Scientist: What are we starting from?

Colleague: A 121-residue nanobody against a gene transfer agent family protein from unclassified Hyphomicrobiales. The structures are computed rather than measured, and every change in binding reflects how a structure prediction model rates that variant's interface.

Scientist: Here is the target: MTGNIPLFESRTLRFDTAVIALLEETHDASICELASKMTSNNYSSRLVTDIITCALVGGGLSLNEASDLMAERIETADFRSLAALAARLVHPLLFRSTNCA

And the starting nanobody, our first template: QVQLVETGGGLVQPGGSLRLSCAASGFTVSSRITGWARQVPGKGLEWVSYISKRGRIRYQDSVKGRFTISRDNAKSTVYLQMNSLKPEDTAVYYCATQEQLTLLGVKFDSWGQGTQVTVSS

The predicted pose of the binder on its target:
């Protein structure tokens, strides 16, 4: 499941196994824990931006491209809009996978 | 103030072993990602291994299976057991720490002074 959001216009936002593993390693937590933090309003700016960055990578950008794009968007975007996007992106993962207990 | 002091370097023959120790002070060792990097002659600085805050361990592929990192929180010390040493492991080894990992990997932000490891016949 992917979607385009105005902040990332023609970009595909998608998770695959590789970017989920990257998020888990980077944040020292399961994807289920990270998704729960997003849906319970218990998140940091780092978690928000890393979720979106990884979704950009899953959607086809290189990690460097996604990081550069994200750095640019942070300068101008409303952070609550970024947090809402990150939450929407990870919410389905709570219900899709045997990764969530 | 974060302080890191390495010990245990030296000269060893190929196939030999060394154990490096890193005494940490000025922070709770489990509150930061702590590990090892090395400066290989002619190659620049590369990370070797680290332990995350929750205790997850990672190794650079070139040392996986030969090196073992560990942490003793009570002694505020991190260790690197280096087995089956090869000439290409010759480097200055630094204990290093970082607040958090990034998606781009490890970028240690505090360093010890380093200890020389030389693997030579």
């Amino acid at each position: 499941m992917t979607g385009n959001i105005p902040l990332f216009e023609s970009r595909t936002l998608r998770f695959d196994t590789a970017v989920i593993a990257l998020l888990e390693e980077t944040h020292d937590a399961s994807i289920c824990e990270l998704a729960s933090k997003m849906t319970s309003n218990n998140y940091s700016s780092r978690l928000v931006t890393d979720i979106i960055t990884c979704a950009l990578v899953g959607g086809g950008l290189s990690l460097n491209e996604a990081s550069d794009l994200m750095a640019e968007r942070i300068e101008t975007a409303d952070f609550r809009s970024l947090a809402a996007l990150a939450a929407r992106l990870v919410h389905p993962l709570l219900f899709r996978s045997t990764n969530c207990a | 103030q974060v302080q890191l002091v390495e010990t245990g370097g030296g000269l060893v023959q190929p196939g030999g072993s060394l154990r490096l120790s890193c005494a940490a002070s000025g922070f709770t060792v489990s509150s930061r990602i702590t590990g090892w990097a090395r400066q290989v002659p002619g190659k620049g600085l590369e990370w070797v291994s680290y332990i995350s805050k929750r205790g997850r361990i990672r190794y650079q592929d070139s040392v996986k299976g030969r090196f073992t990192i560990s942490r003793d929180n009570a002694k505020s010390t991190v260790y690197l057991q280096m087995n089956s040493l090869k000439p290409e492991d010759t480097a200055v080894y630094y204990c290093a720490t970082q607040e958090q990992l990034t998606l781009l990997g490890v970028k240690f932000d505090s360093w010890g002074q380093g200890t020389q490891v030389t693997v030579s016949s």

How does it sit?

Colleague: Numbering each chain sequentially, the nanobody's CDR2 faces an acidic patch. Its Tyr50 and Arg58 engage target Glu25, while its Ser52, Arg54 and Arg56 gather around target Asp28, in a loop. Arg54 also forms a salt bridge with target Glu33.

In CDR3, Gln100 rests against target Arg46. Leu101 lies on target Glu25 and Thr26 and makes a backbone hydrogen bond to Arg46. Leu103 nestles in a pocket of helical target residues: Leu22, Thr26, Asp50, Thr53, Cys54 and Leu63. Leu104 touches that same Leu63.

Scientist: The first trial is Y50F+L101V+T102L+L103K. Tyr50 hydrogen-bonds to target Glu25, Leu101 lies beside it, Thr102 grazes target Thr26, and Leu103 fills the pocket. What happens?

Colleague: The set is computed to be strongly unfavorable, with no reliable pose. Burying a charged lysine is a plausible cause, and phenylalanine lacks tyrosine's hydrogen-bonding hydroxyl.

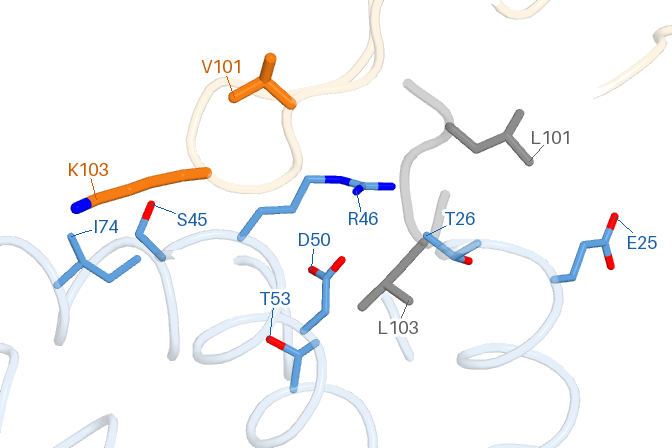
L103K and L101V overlaid on the template's pose near target Glu25, Thr26, Arg46 and Asp50, with old side chains gray, new ones orange and target residues blue. Throughout, dashed lines are the polar contacts of just the one model drawn; only those that persist from model to model count as bonds in the text.

Scientist: What about V29L+S52K+Q98N+E99K? Only Ser52 has a steady contact, its hydrogen bond to target Asp28.

Colleague: That is computed to be neutral, so the template stays. Lys52 touches Asp28 and gains a salt bridge and a bond to the backbone of target Glu25, but the binder's Arg56 stops packing against Asp28. Gains and losses may cancel.

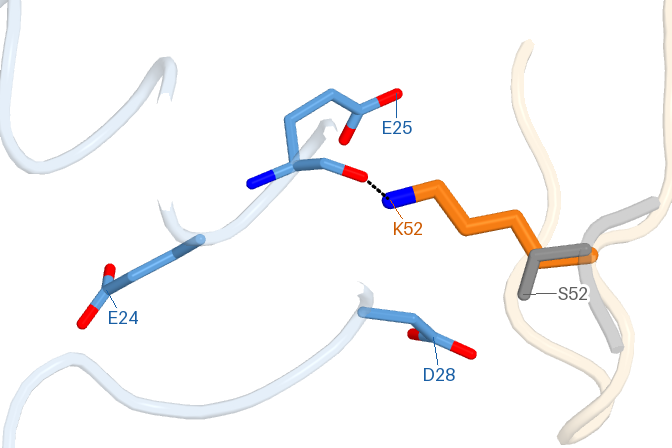
S52K with target Glu24, Glu25 and Asp28.

Scientist: And S52T+R58K? Ser52 bonds to target Asp28, and Arg58 lies against target Glu25 in a salt bridge.

Colleague: The computed effect is negligible, and neither is kept. Thr52 only brushes Asp28, while Lys58 preserves the salt bridge, suggesting that either positive side chain serves.

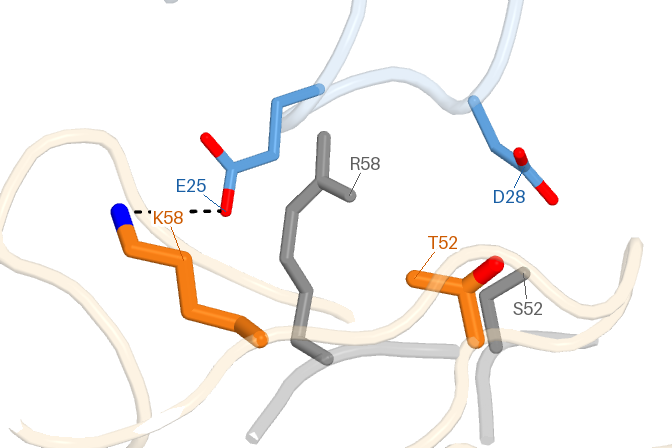
R58K and S52T with target Glu25 and Asp28.

Scientist: Y50Q+R54Y+T102V+L103K changes the partner of target Glu25, the link to target Asp28 and Glu33, the light touch on target Thr26, and the pocket leucine.

Colleague: Together they are computed to be highly unfavorable, and the pose is uncertain. Lysine at 103 is again suspect, though tyrosine at 54 also forfeits a salt bridge.

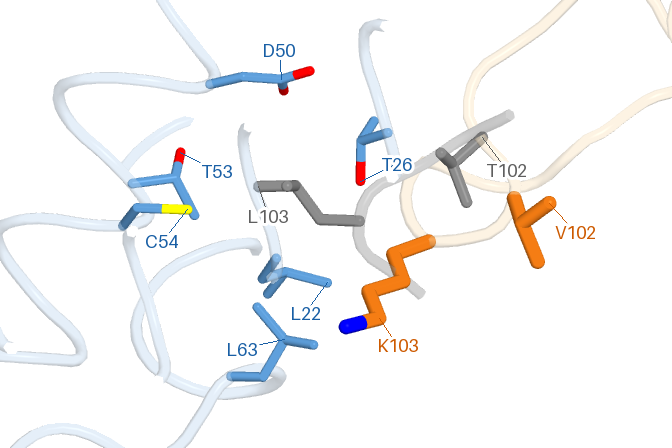
L103K and T102V overlaid near target Leu22, Thr26, Asp50 and Leu63.

Scientist: Then R54Q+T102A+L103V+L104D? Arg54 holds target Asp28 and Glu33, Thr102 skims target Thr26, and both leucines touch target Leu63.

Colleague: This is computed to be very unfavorable, without a dependable placement. Valine may underfill the pocket, and aspartate would put charge against a hydrophobic side chain.

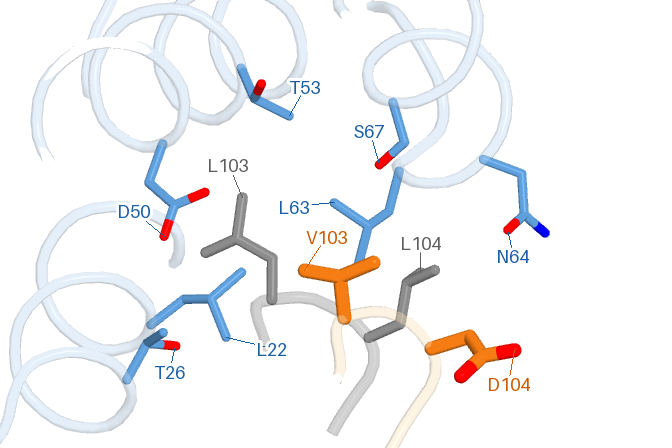
L103V and L104D overlaid near target Leu22, Thr53, Leu63 and Asn64.

Scientist: In Y50R+S52I+L101V+T102I, the old residues contact target Glu25, Thr26, Asp28 and Arg46. How does it fare?

Colleague: It is computed to be strongly unfavorable, with no settled pose, even though Leu103 remains. The pocket leucine alone seems insufficient. Isoleucine cannot supply serine's hydrogen bond, and valine may not reach as far as Leu101.

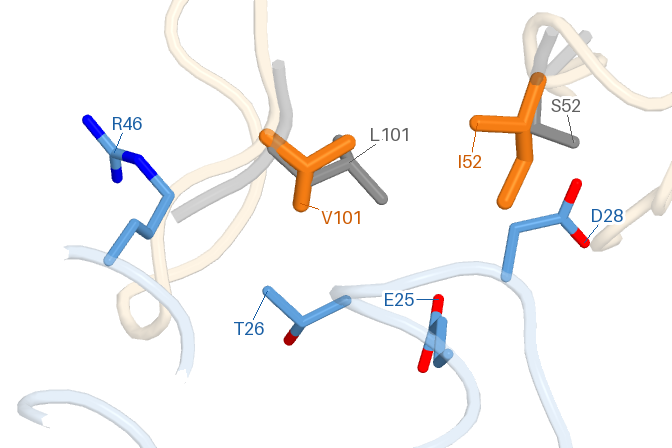
L101V and S52I with target Glu25, Thr26, Asp28 and Arg46.

Scientist: What of K53R+L103F? Lys53 hardly meets target Asp28, while Leu103 sits in the pocket.

Colleague: The pair is computed to be markedly unfavorable, and no convincing complex forms. Since K53R is conservative and peripheral, I suspect the phenyl ring fits poorly. Hydrophobicity without leucine's shape may not suffice.

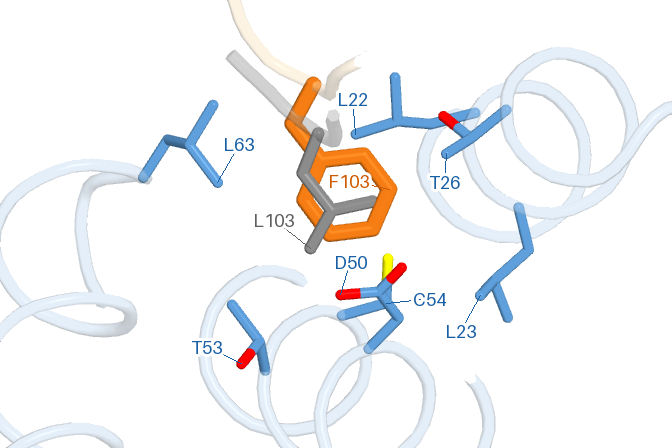
L103F with target Leu22, Leu23, Thr26, Cys54 and Leu63.

Scientist: R54G+L103Y replaces the arginine on target Asp28 and Glu33, along with the pocket leucine.

Colleague: A strongly unfavorable change is computed, with the pose in doubt. Glycine removes the salt bridge and tyrosine may crowd the pocket; either could be responsible.

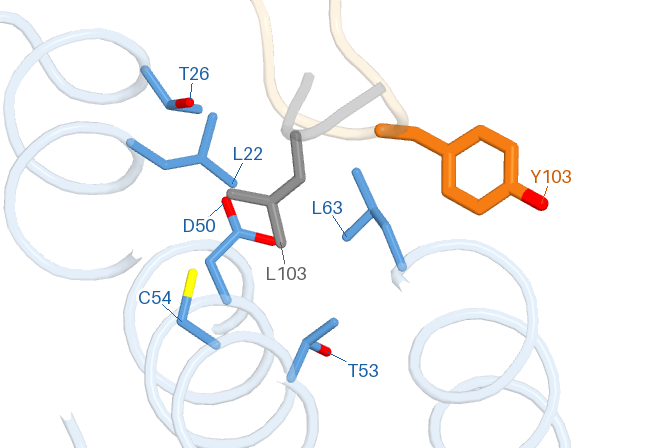
L103Y overlaid near target Leu22, Thr26, Thr53 and Cys54.

Scientist: And Y50P+R54Y+L101I+L103Y? Those positions cover target Glu25, Asp28, Glu33, Arg46 and the pocket.

Colleague: The combination is computed to be very unfavorable, and the model cannot place it securely. Besides disturbing both loops' contacts, it puts proline where it may distort a nanobody strand.

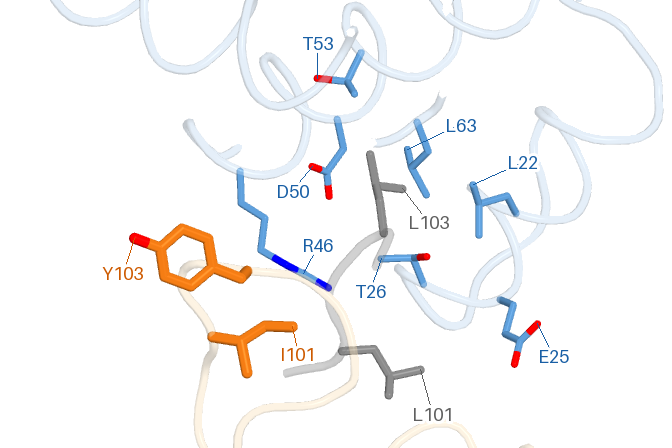
L103Y and L101I overlaid near target Glu25, Thr26, Arg46 and Leu63.

Scientist: How about S52D+L103Y, at the hydrogen bond to target Asp28 and in the pocket?

Colleague: Both together are computed to be sharply unfavorable, leaving no trustworthy pose. Asp52 would probably repel Asp28, adding to the problem of fitting a ring at 103.

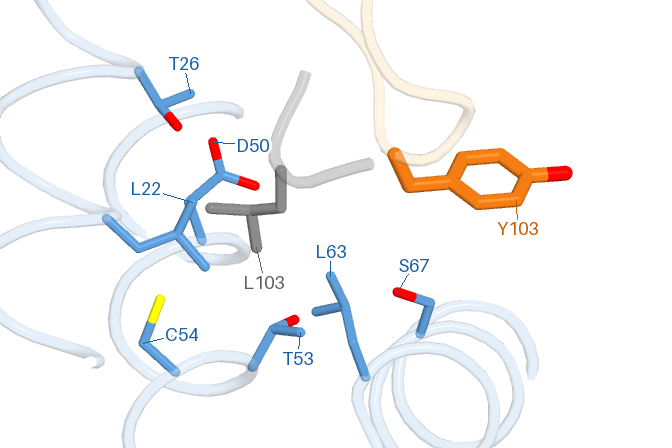
L103Y overlaid near target Thr26, Asp50, Leu63 and Ser67.

Scientist: Next is K53G+R54Y+L101V+L103Y. Lys53 grazes target Asp28, Arg54 grips it, Leu101 lies on target Glu25 and Thr26, and Leu103 occupies the pocket.

Colleague: It is computed to be heavily unfavorable, with no clear docking. Two positive charges leave the acidic patch while both leucines change shape, so no single cause stands out.

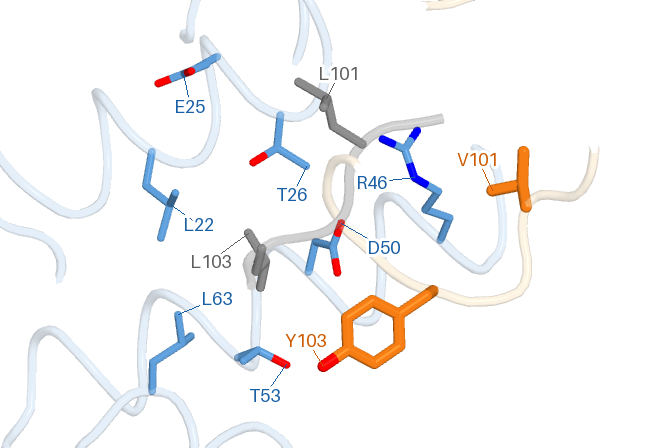
L103Y and L101V overlaid near target Leu22, Glu25, Thr26 and Arg46.

Scientist: And R54Y+R56N+L101R+L103Y? The arginines form salt bridges with target Glu33 and Asp28, Leu101's backbone bonds to target Arg46, and Leu103 is in the pocket.

Colleague: This too is computed to be strongly unfavorable, and its pose is unreliable. Arg101 would bring like charge near Arg46, on top of the suspect tyrosines.

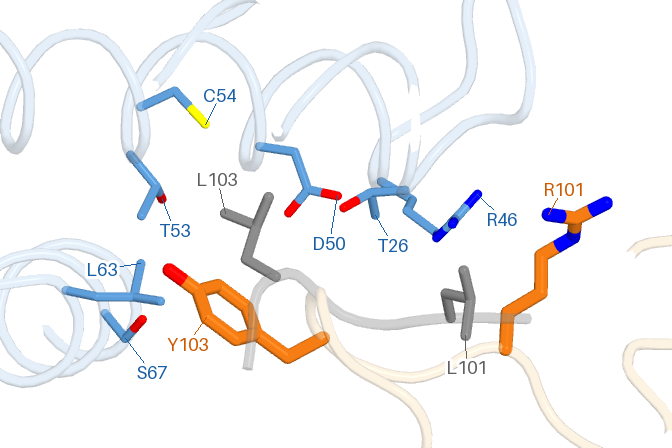
L103Y and L101R overlaid near target Thr26, Arg46, Asp50 and Leu63.

Scientist: What about V29L+I57T+R58K+L104Y? Val29 and Ile57 have no steady contacts, Arg58 pairs with target Glu25, and Leu104 touches target Leu63.

Colleague: These are computed to be favorable, and all four enter the template. Lys58 keeps the salt bridge. Tyr104 still leans on Leu63 and adds hydrogen bonds to target Asn64 and Ser67. A ring tipped with a hydroxyl suits this partly greasy, partly polar spot, making it the likeliest contributor, though it isn't isolated.

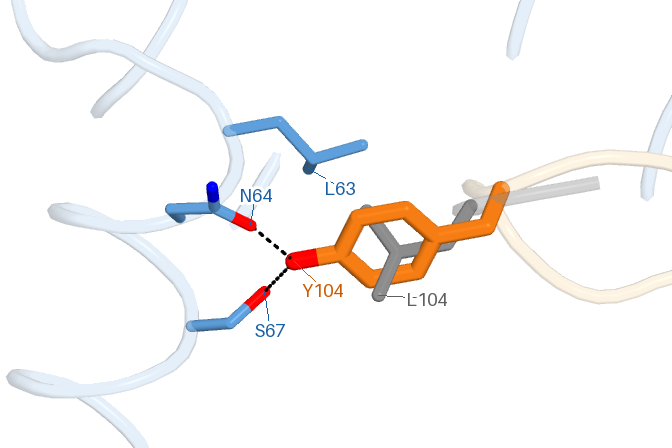
L104Y with target Leu63, Asn64 and Ser67.

Scientist: On that template, Y50F+S52A+R54D+L103V alters the bonds to target Glu25, Asp28 and Glu33, plus the pocket leucine.

Colleague: The result is computed to be very unfavorable, with no credible pose. Two hydroxyls vanish, Asp54 likely repels the acidic patch, and valine shortens the pocket side chain.

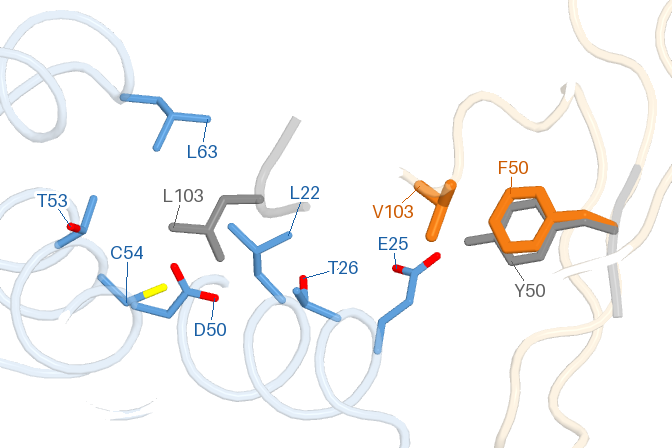
L103V and Y50F overlaid near target Leu22, Glu25, Thr26 and Leu63.

Scientist: And S52T+Q98A? Ser52 bonds to target Asp28, and Gln98 has no lasting contact.

Colleague: The pair is computed to be favorable and is carried forward. Thr52 keeps the hydrogen bond and also packs against Asp28, plausibly through its extra methyl. S52T with R58K was neutral earlier, so Ala98 or the updated template may matter.

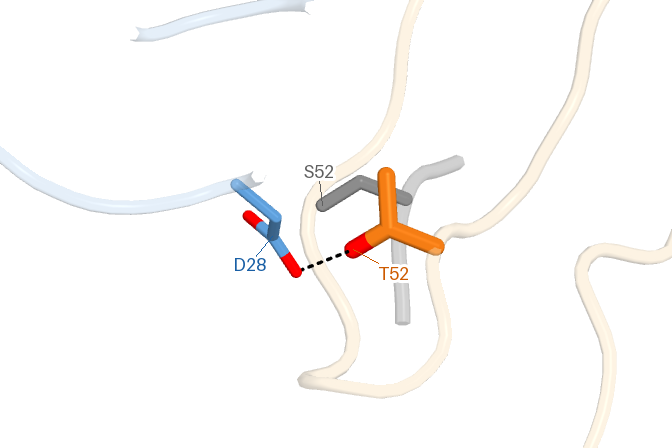
S52T with target Asp28.

Scientist: Now I33V+K53P+R56N+E99K. Ile33 and Glu99 make no steady contact, Lys53 brushes target Asp28, and Arg56 forms a salt bridge with it.

Colleague: The set is computed to be favorable and becomes the template. Asn56 hydrogen-bonds to Asp28 in place of the salt bridge, Pro53 merely grazes it, and the other two stay clear. The contacts don't explain the gain, though proline might stiffen CDR2.

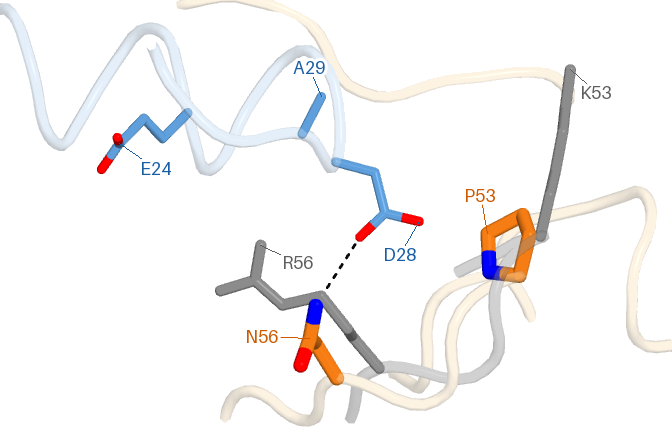
R56N and K53P with target Glu24, Asp28 and Ala29.

Scientist: What does R54K+K58Y+L101F+T102G do? Arg54 holds target Asp28 and Glu33, Lys58 and Leu101 contact target Glu25, and Thr102 now has a backbone hydrogen bond to target Thr26.

Colleague: It is computed to be strongly unfavorable, with no firm pose. Tyr58 gives up a salt bridge, while phenylalanine and glycine may reshape CDR3. We can't tell whether Lys54 alone would be tolerated.

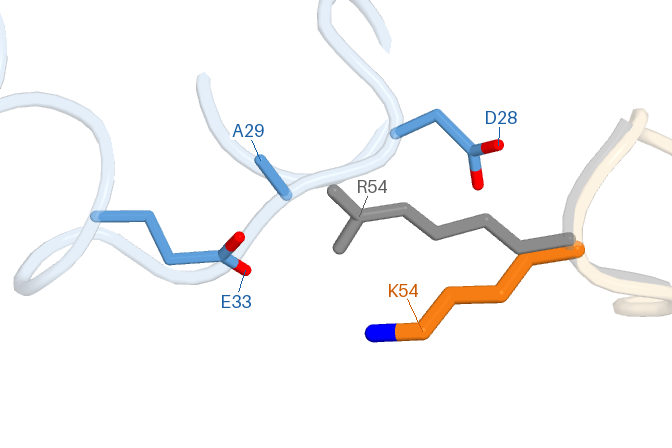
R54K overlaid near target Asp28, Ala29 and Glu33.

Scientist: And T52S+N56R? Both current residues hydrogen-bond to target Asp28, and Thr52 also packs against it.

Colleague: That is computed to be highly unfavorable, and the pose becomes uncertain. Both residues were in the starting design, so the contacts alone don't explain it. Perhaps the loop, now carrying Pro53, accommodates them differently.

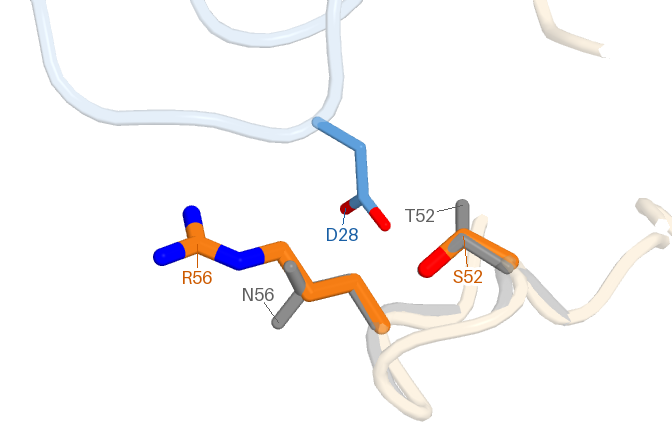
N56R and T52S overlaid near target Asp28.

Scientist: Which design comes out best overall?

Colleague: The one carrying V29L+I33V+S52T+K53P+R56N+I57T+R58K+Q98A+E99K+L104Y. It is predicted to bind far better than the start, with a confidently modelled interface.

Its sequence is: QVQLVETGGGLVQPGGSLRLSCAASGFTLSSRVTGWARQVPGKGLEWVSYITPRGNTKYQDSVKGRFTISRDNAKSTVYLQMNSLKPEDTAVYYCATAKQLTLYGVKFDSWGQGTQVTVSS

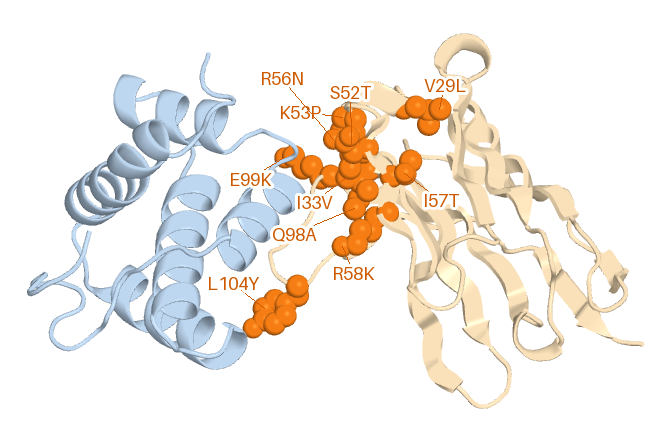
The final complex, with the target pale blue, the binder pale orange and side chains that differ from the start as orange spheres.

Scientist: So what does this target want from a binder?

Colleague: In CDR3, the predictions favor leucine at 103 for the helical pocket and leucine at 101 over target Glu25 and Thr26, with Gln100 against target Arg46. At 104 they favor tyrosine, which covers target Leu63 and bonds to Asn64 and Ser67.

In CDR2, they favor hydrogen-bond donors and positive charge: Tyr50 and lysine or arginine at 58 for target Glu25, Arg54 for target Asp28 and Glu33, and Thr52 with Asn56 around Asp28, at least alongside Pro53.

They disfavor charged, aromatic or shorter replacements for Leu103, acidic residues at 52, 54 or 104, and replacing Tyr50, Arg54 or Leu101. Every mutation came with others, so these preferences are inferred from combinations.